Researcher: The target is a lasso peptide biosynthesis PqqD family chaperone from Actinomycetes, and the binder is an antibody Fv. The chemical problem is that the site is a patchwork: a mostly helical surface where prolines, valines and alanines sit among arginines, a lysine and a glutamate. A binder has to cover greasy patches and satisfy charges at once. HC is the heavy chain, LC the light chain, and residues are counted sequentially along each.

Target: MSFSLAPHVSMTDMGQSLVLLNERSGGYWLLNATGAVVVRLLLQGVSVPEVVAQLGRSHPASVHRIPTDVEKLLVSLREARVVTP

Starting HC and LC: VH: DVQLQESGPSLVKPSQTLSLTCSVTGDSISSDSASWIRKFPGNRLEYMGYVGLQYYKLYNPSLKSRISITRDTSKNQYYLDLNSVTTEDTATYYCANNDFDYWGQGTLVTVSA VL: DIVLTQSPATLSVTPGNSVSLSCRASQSIEKNLHWYQQKSHESPRLLIKAVSELASGIPSRFSGSGSGTDFTLSINSVETEDFGMYFCQQVYDNVYTFGGGTKLEIK

Modeller: The structures and the outcomes I describe are all model-based predictions; no experiment has tested any of them. In the starting model, HC Tyr50, Leu53, Tyr55 and Tyr56 lie along the target's Pro67 to Arg78 stretch, HC Asp99 and Phe100 meet Arg65 and His64, and LC covers Arg57 to His64.

Researcher: Take HC S33H + HC L53K + LC Y96T. HC Ser33 hydrogen-bonds to the target's Thr68, HC Leu53 packs against Thr68, Glu71 and Lys72 with a backbone hydrogen bond to Glu71, and LC Tyr96 packs on Val63 and His64. Does this variant bind more strongly than the parent sequence?

Modeller: No, predicted binding weakens by a large margin, so the parent sequence stands. The model gives no trustworthy placement, so new contacts can't be read. One plausible cost is the aromatic surface lost at LC 96, though three mutations share the blame.

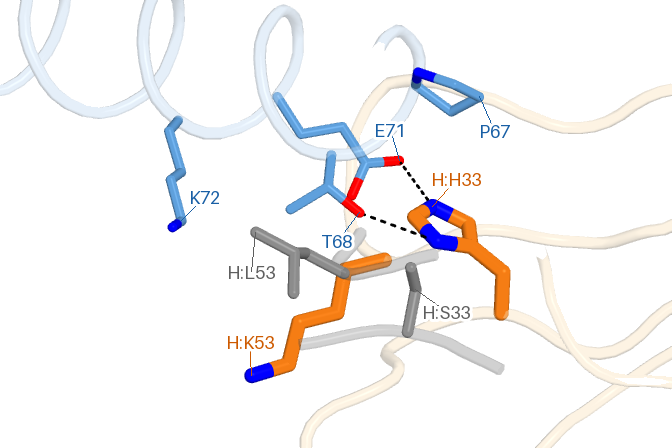
Close-up of HC L53K and HC S33H near target Pro67, Thr68, Glu71 and Lys72, with the old side chains gray, the new ones orange and the target's residues blue. Here and below, any dashes link polar atoms that lie close in one sampled model; the text goes by what most predictions agree on, which may be fewer bonds.

Researcher: Next, HC Y56H + LC E53I. HC Tyr56 packs on the target's Pro49, Val52, Pro67 and Glu71, and its backbone hydrogen-bonds to Glu71. LC Glu53 only grazes Ala61. True or false: this variant outperforms the parent sequence?

Modeller: False; it is predicted to underperform, and the parent sequence is unchanged. Again the modelled pose is too uncertain to read. Histidine is smaller and more polar than tyrosine, which may suit the prolines and valine less well, but LC E53I is not separated from it.

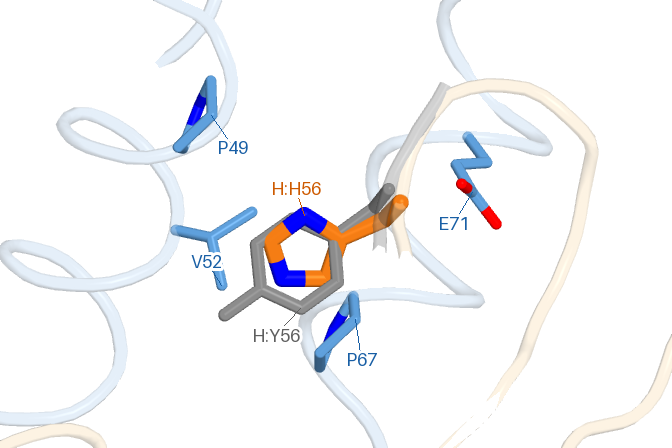
Close-up of HC Y56H with target Pro49, Val52, Pro67 and Glu71.

Researcher: What about HC Y56W alone, at that same tyrosine among Pro49, Val52, Pro67 and Glu71? What is the expected outcome?

Modeller: Probably diminished binding, so Tyr56 stays. Here the mutation stands alone, so the predicted loss belongs to it. The pose is unreliable, but the likely reason is size: tryptophan is aromatic too, yet bulkier, and the pocket may not have room for it.

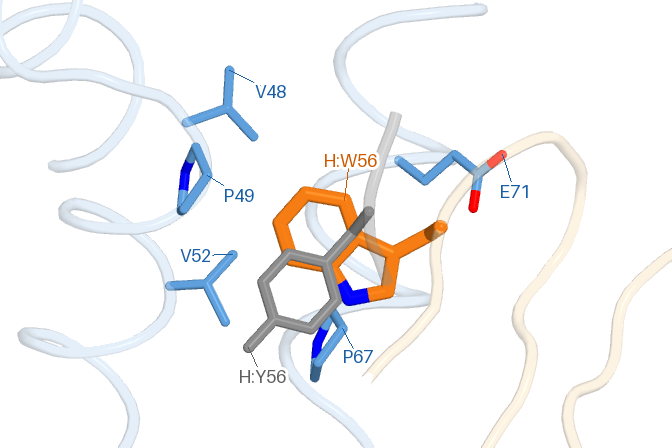
Close-up of HC Y56W with target Val48, Pro49, Val52, Pro67 and Glu71.

Researcher: Now HC Q54K, also alone. HC Gln54 offers a backbone hydrogen bond to the target's Glu71. Does the mutation do anything to binding at all?

Modeller: Yes, it is predicted to strengthen it, and Lys54 joins the parent sequence. The backbone hydrogen bond to Glu71 remains. Elsewhere, LC Asn32 gains a hydrogen bond to the backbone of Gly56, and the backbone of LC Tyr92 gains one to Arg57. A positive charge near Glu71 is probably welcome.

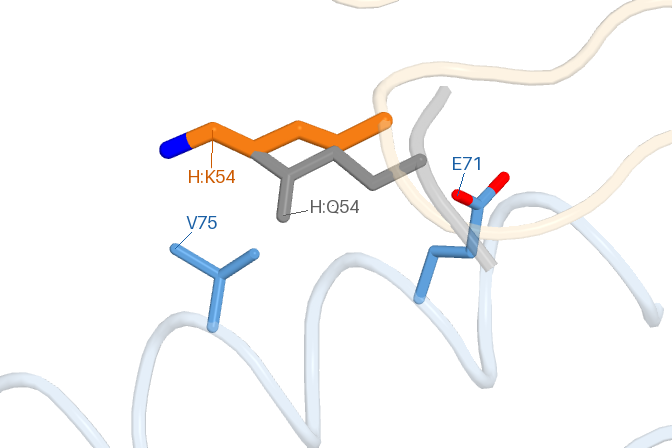
Close-up of HC Q54K with target Glu71 and Val75.

Researcher: Consider HC S31L + HC G52S + HC Y56A + LC Y96R. HC Ser31 lightly touches the target's Thr68 and Lys72, and HC Gly52 lightly touches Glu71. HC Tyr56 holds its place on Pro49, Val52, Pro67 and Glu71, and LC Tyr96 packs on Val63 and His64. Gain, loss or neutral?

Modeller: Loss, and a large one by prediction; the parent sequence keeps all four residues. There is no dependable pose to inspect. Replacing two contacting tyrosines with alanine and arginine likely strips away aromatic surface, but the individual shares are unknown.

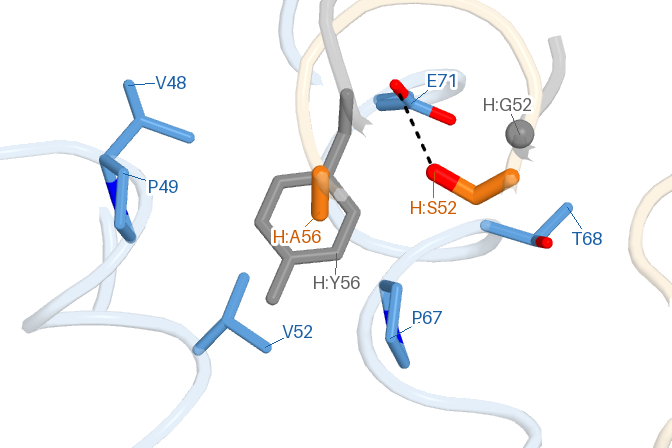
Close-up of HC Y56A and HC G52S with target Val48, Pro49, Val52, Pro67, Thr68 and Glu71.

Researcher: Then HC G52N + LC A50M. HC Gly52 makes slight contact with the target's Glu71, while LC Ala50 packs on Pro60 and Ala61. True or false: this variant costs the binder some of its binding?

Modeller: True; much of it is lost in the predictions, and the parent sequence stays put. The model doesn't settle on a credible pose. Both mutations put a larger side chain where a very small one sits against the target, so crowding is a reasonable inference, at either position or both.

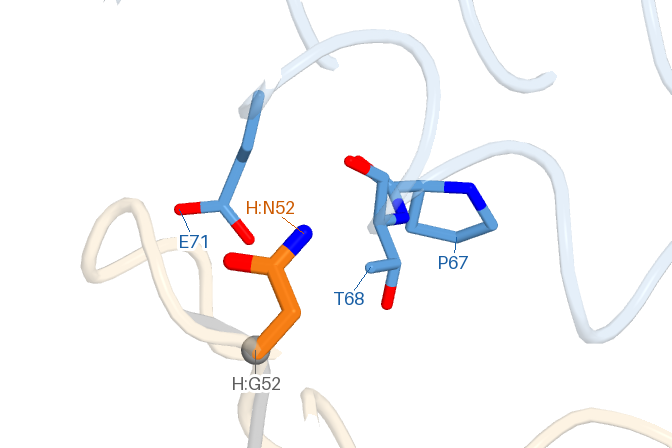
Close-up of HC G52N, with the variant laid onto the earlier design's pose, beside target Pro67, Thr68 and Glu71.

Researcher: Turn to HC D99G + HC F100M + LC D93N. HC Asp99 packs on the target's Arg65 and forms a salt bridge with it, HC Phe100 packs on His64, and LC Asp93 has no lasting contact. Does this variant bind more strongly than the parent sequence?

Modeller: Yes, stronger binding is predicted, and all three mutations are carried forward. HC Gly99 now shares a backbone-to-backbone hydrogen bond with His64, and Met100 still packs on His64. The salt bridge is gone, as are the LC hydrogen bonds to Gly56 and Arg57 that came with Lys54. The contacts alone don't account for the gain, and it can't be assigned to one mutation.

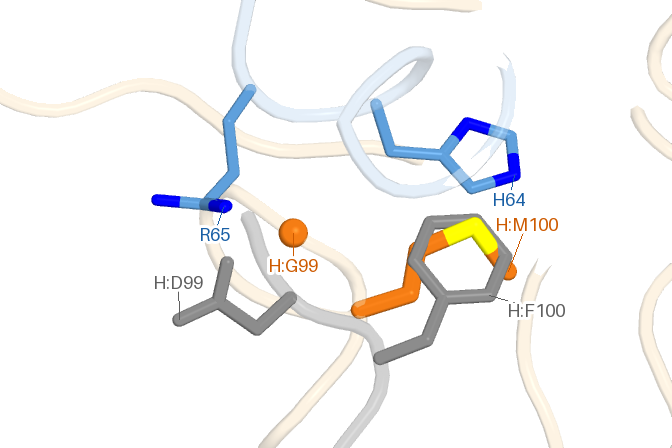
Close-up of HC D99G and HC F100M with target His64 and Arg65.

Researcher: Next is LC N32G + LC N94Q. LC Asn32 hydrogen-bonds to the backbone of the target's Arg57 and packs on Pro60; LC Asn94 has no steady contact. True or false: the variant outperforms the parent sequence?

Modeller: True, it is predicted to outperform it, so both mutations are kept. Yet Gly32 only brushes Pro60, and Gln94 lightly touches Val52 and Ala53. HC Asn98 loses a hydrogen bond to Thr68, and HC Gly99 loses its backbone bond to His64. On contacts alone this looks like a poorer interface, so the gain remains unexplained.

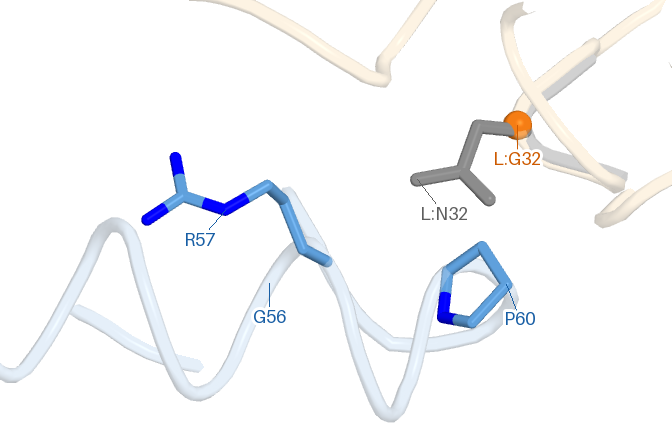
Close-up of LC N32G with target Gly56, Arg57 and Pro60.

Researcher: Now HC D32N + HC N98D + LC A55V. HC Asn98 packs on the target's Arg65; HC Asp32 and LC Ala55 have no steady contact. What is the expected outcome?

Modeller: Probably diminished binding, and none of the three is adopted. Asp98 does pick up a hydrogen bond to Thr68, packing on Thr68 and a backbone-to-backbone hydrogen bond with Arg65. Asn32 and Val55 still lack steady contacts. Nothing in the interface explains the predicted loss.

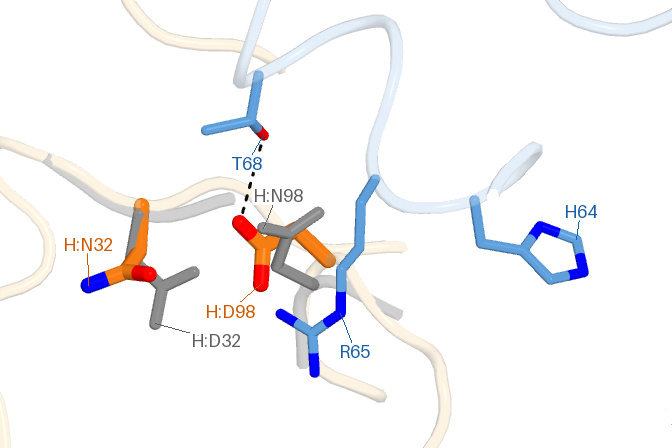
Close-up of HC N98D and HC D32N with target His64, Arg65 and Thr68.

Researcher: Try HC L53F + LC Q89K + LC Y92F. HC Leu53 packs on the target's Glu71 and Lys72 and keeps its backbone hydrogen bond to Glu71. LC Gln89 hydrogen-bonds to His64, and LC Tyr92 packs on Arg57. Does this do anything to binding?

Modeller: Not really; the prediction is neutral, and the parent sequence is retained. Phe53 reaches further, packing on Thr68, Glu71, Lys72 and Val75, while Lys89 and Phe92 preserve the earlier contacts. Against that, the HC Ser31 backbone hydrogen bond to Lys72 and the HC Tyr50 hydrogen bond to the Thr68 backbone disappear. Gains and losses may simply offset.

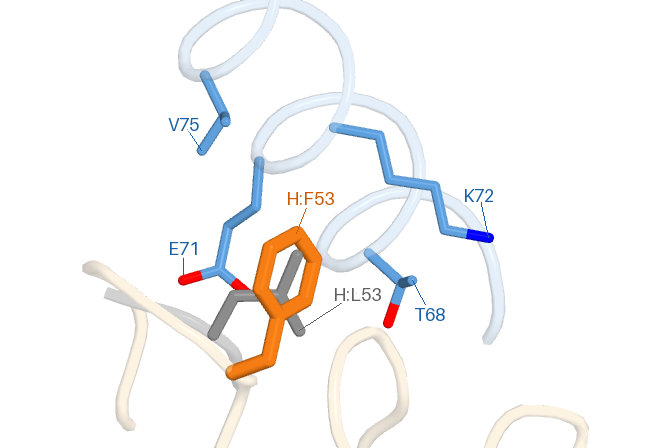
Close-up of HC L53F with target Thr68, Glu71, Lys72 and Val75.

Researcher: Consider HC M100R + LC N93G + LC Q94E. HC Met100 packs on the target's His64, LC Asn93 skims Arg57, and LC Gln94 skims Val52 and Ala53. Gain, loss or neutral?

Modeller: Loss, with a large predicted drop; the parent sequence keeps Met100, Asn93 and Gln94. Arg100 still packs on His64 and even adds a hydrogen bond to it, while both LC positions lose their light contacts. A positive charge may sit poorly so close to Arg65, but the LC mutations could contribute too.

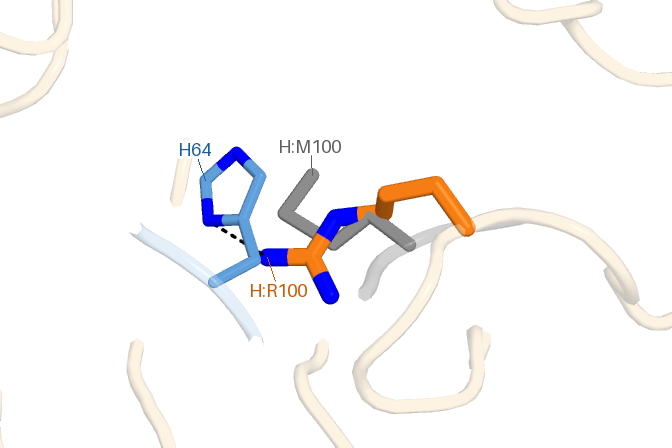
Close-up of HC M100R with target His64.

Researcher: A single mutation next: HC G99A. HC Gly99 makes only light contact with the target's His64 and Arg65. True or false: it costs the binder some binding?

Modeller: True, binding is predicted to be lost, and Gly99 stays. Ala99 packs on Arg65 and HC Asn98 packs on Thr68, but HC Asp101 loses its salt bridge with Arg65. That lost charge pair is a plausible cost of adding even one methyl group here.

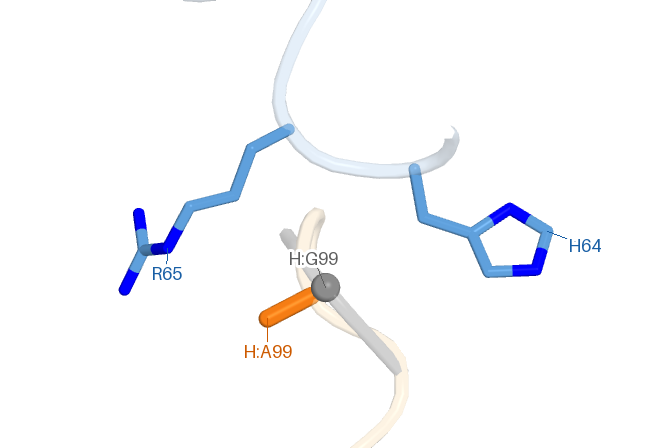
Close-up of HC G99A with target His64 and Arg65.

Researcher: Then HC S31H + HC L53T + HC Y55W + LC V91D. The backbone of HC Ser31 hydrogen-bonds to the target's Lys72, and HC Leu53 packs on Glu71 and Lys72 with a backbone bond to Glu71. HC Tyr55 packs on Glu71, Leu74 and Arg78, hydrogen-bonding to Arg78 and, through its backbone, to Glu71. LC Val91 packs on Val63. Does this variant bind more strongly?

Modeller: No, predicted binding weakens greatly, and the parent sequence stands. The model commits to no clear pose. A charged aspartate facing Val63 is an unfavorable match in general chemistry, but with four mutations together it is only one suspect.

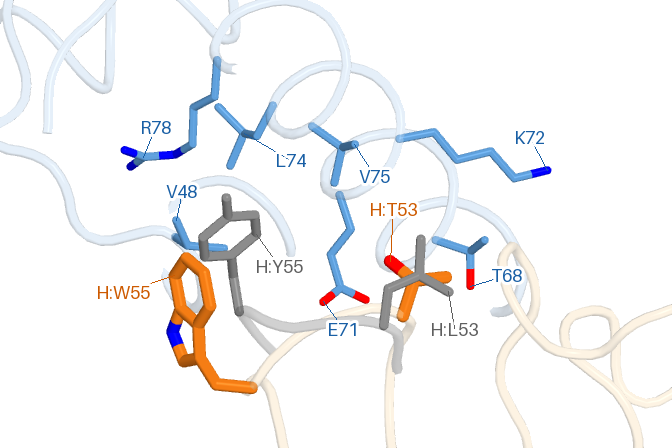
Close-up of HC Y55W and HC L53T, with the variant laid onto the earlier design's pose, beside target Val48, Thr68, Glu71, Lys72, Leu74, Val75 and Arg78.

Researcher: What of HC L53K + HC Y55Q + LC A50F? HC Leu53 and Tyr55 have the Glu71, Lys72, Leu74 and Arg78 contacts just described, and LC Ala50 packs on the target's Pro60 and Ala61. True or false: it outperforms the parent sequence?

Modeller: False; it is predicted to underperform badly, and nothing is carried forward. No reliable contacts emerge. Glutamine lacks the aromatic ring that tyrosine lays against Leu74 and Arg78, which may hurt, though the other two mutations are equally open to suspicion.

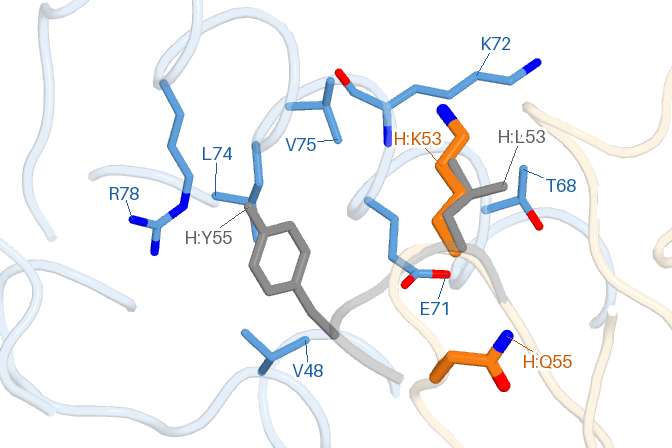
Close-up of HC L53K and HC Y55Q, with the variant laid onto the earlier design's pose, beside target Val48, Thr68, Glu71, Lys72, Leu74, Val75 and Arg78.

Researcher: Now HC D32N + HC S33G + HC L53Q + HC N98D. HC Asp32 has no steady contact, HC Ser33 hydrogen-bonds to the target's Thr68, HC Leu53 packs on Glu71 and Lys72 with its backbone bond to Glu71, and HC Asn98 packs on Arg65. What is the expected outcome?

Modeller: Probably improved binding, and all four enter the parent sequence. Gln53 keeps the backbone bond and packing at Glu71, while Asp98 hydrogen-bonds to Thr68 and packs on it, perhaps standing in for Ser33. HC Ser31 now packs on Lys72 but loses its backbone bond there; HC Tyr50 loses its bond to the Thr68 backbone, and HC Asp101 its salt bridge with Arg65. D32N and N98D also appear in the weaker variant with LC A55V, so their value depends on their company.

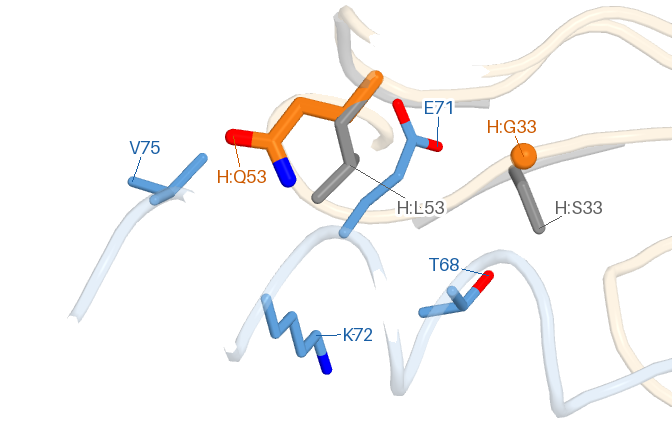
Close-up of HC L53Q and HC S33G with target Thr68, Glu71, Lys72 and Val75.

Researcher: Next, HC Q53L + HC K54S + HC M100Q. HC Gln53 packs on the target's Glu71, Gln53 and Lys54 both give it backbone hydrogen bonds, and HC Met100 packs on His64. Does this do anything to binding?

Modeller: Yes, it is predicted to weaken it, so Gln53, Lys54 and Met100 remain. Leu53 packs more widely, on Thr68, Glu71 and Lys72, both backbone bonds persist, and Gln100 still packs on His64. HC Ser31 swaps its packing on Lys72 for a backbone bond, and HC Asp98 no longer packs on Thr68. Losing the lysine's positive charge near Glu71 may matter, but the mutations aren't separated.

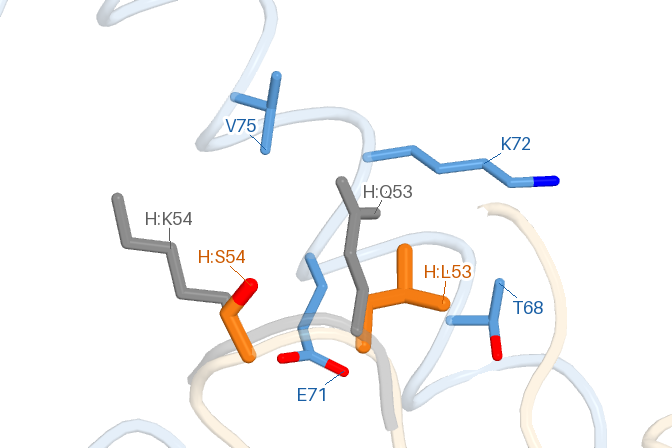
Close-up of HC Q53L and HC K54S with target Thr68, Glu71, Lys72 and Val75.

Researcher: HC Y50W, alone: HC Tyr50 packs on the target's Pro67 and hydrogen-bonds to Thr68. Gain, loss or neutral?

Modeller: Neutral, by prediction, and Tyr50 is retained. Trp50 packs on Pro67, Thr68 and Glu71, and HC Tyr55 adds packing on Val75, but the hydrogen bond to Thr68 goes. Wider aromatic contact probably pays for the lost polar one.

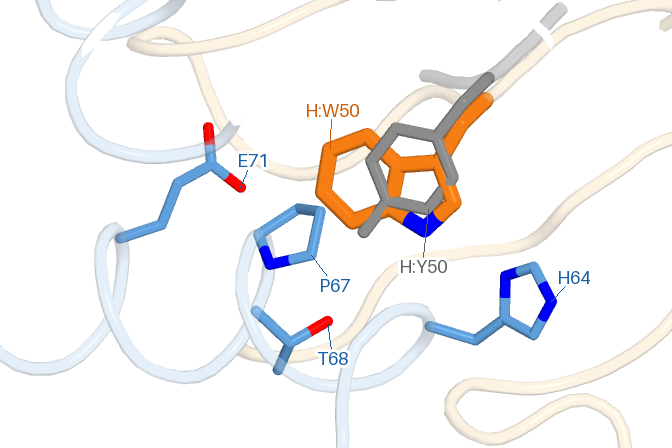
Close-up of HC Y50W with target His64, Pro67, Thr68 and Glu71.

Researcher: And HC N32T + HC Y56W? HC Asn32 lightly touches the target's Thr68 and Lys72; HC Tyr56 packs on Val48, Pro49, Val52, Pro67 and Glu71, with its backbone bond to Glu71. True or false: binding suffers?

Modeller: True, a large loss is predicted, and the parent sequence keeps both residues. Trp56 shows the same listed contacts as Tyr56, and Thr32 merely loses its touch on Lys72. The contacts therefore don't explain the drop; strain from tryptophan's extra bulk is a possibility.

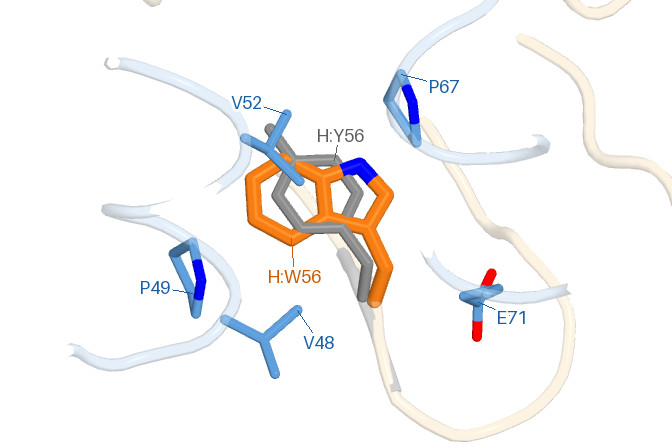
Close-up of HC Y56W with target Val48, Pro49, Val52, Pro67 and Glu71.

Researcher: Which sequence is the overall best, then?

Modeller: The parent sequence as it now stands, predicted to bind far better than the start. It carries HC D32N + S33G + L53Q + Q54K + N98D + D99G + F100M and LC N32G + D93N + N94Q.

Final HC and LC: VH: DVQLQESGPSLVKPSQTLSLTCSVTGDSISSNGASWIRKFPGNRLEYMGYVGQKYYKLYNPSLKSRISITRDTSKNQYYLDLNSVTTEDTATYYCANDGMDYWGQGTLVTVSA VL: DIVLTQSPATLSVTPGNSVSLSCRASQSIEKGLHWYQQKSHESPRLLIKAVSELASGIPSRFSGSGSGTDFTLSINSVETEDFGMYFCQQVYNQVYTFGGGTKLEIK

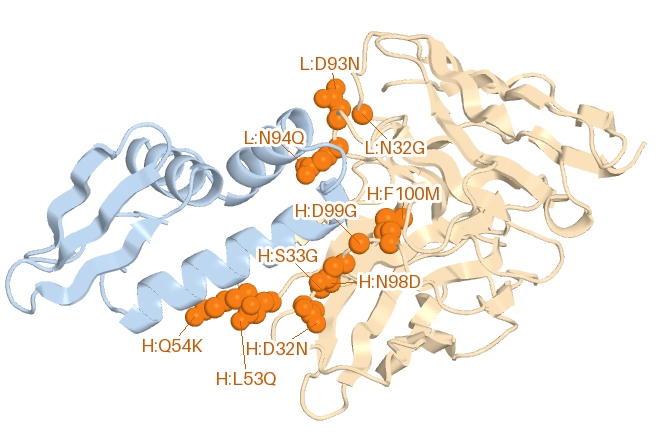
The whole final complex, with the target pale blue, the binder pale orange and the side chains that differ from the start shown as orange spheres.

Researcher: What does this target want from a binder?

Modeller: The predictions favor a tyrosine at HC 56, against Pro49, Val52, Pro67 and Glu71. Tryptophan alone weakens the design, and histidine and alanine fall short in combinations. HC 50 accepts tyrosine or tryptophan on Pro67. HC Tyr55, spanning Glu71, Leu74 and Arg78, looks worth keeping, though its replacements were only seen alongside other mutations.

Near Glu71, lysine at HC 54 has the clearest support, because it helps on its own. HC 53 is more permissive: leucine, phenylalanine and glutamine all hold the backbone bond, while lysine and threonine appear only in much weaker combinations. Around His64 and Arg65, the predictions favor glycine over alanine at HC 99 and a nonpolar residue at HC 100; arginine and glutamine there come with losses, though never alone. Aspartate at HC 98 can reach Thr68, but helps only in the right company.

On LC, small Ala50 against Pro60 and Ala61, nonpolar Val91 on Val63 and aromatic Tyr96 on Val63 and His64 are the safer choices, with the caution that every change there was bundled with others. What to avoid is extra bulk in tight spots, including HC Gly52, and charge facing the greasy patches. Contact counting is a weak guide here, since some predicted gains come with fewer contacts.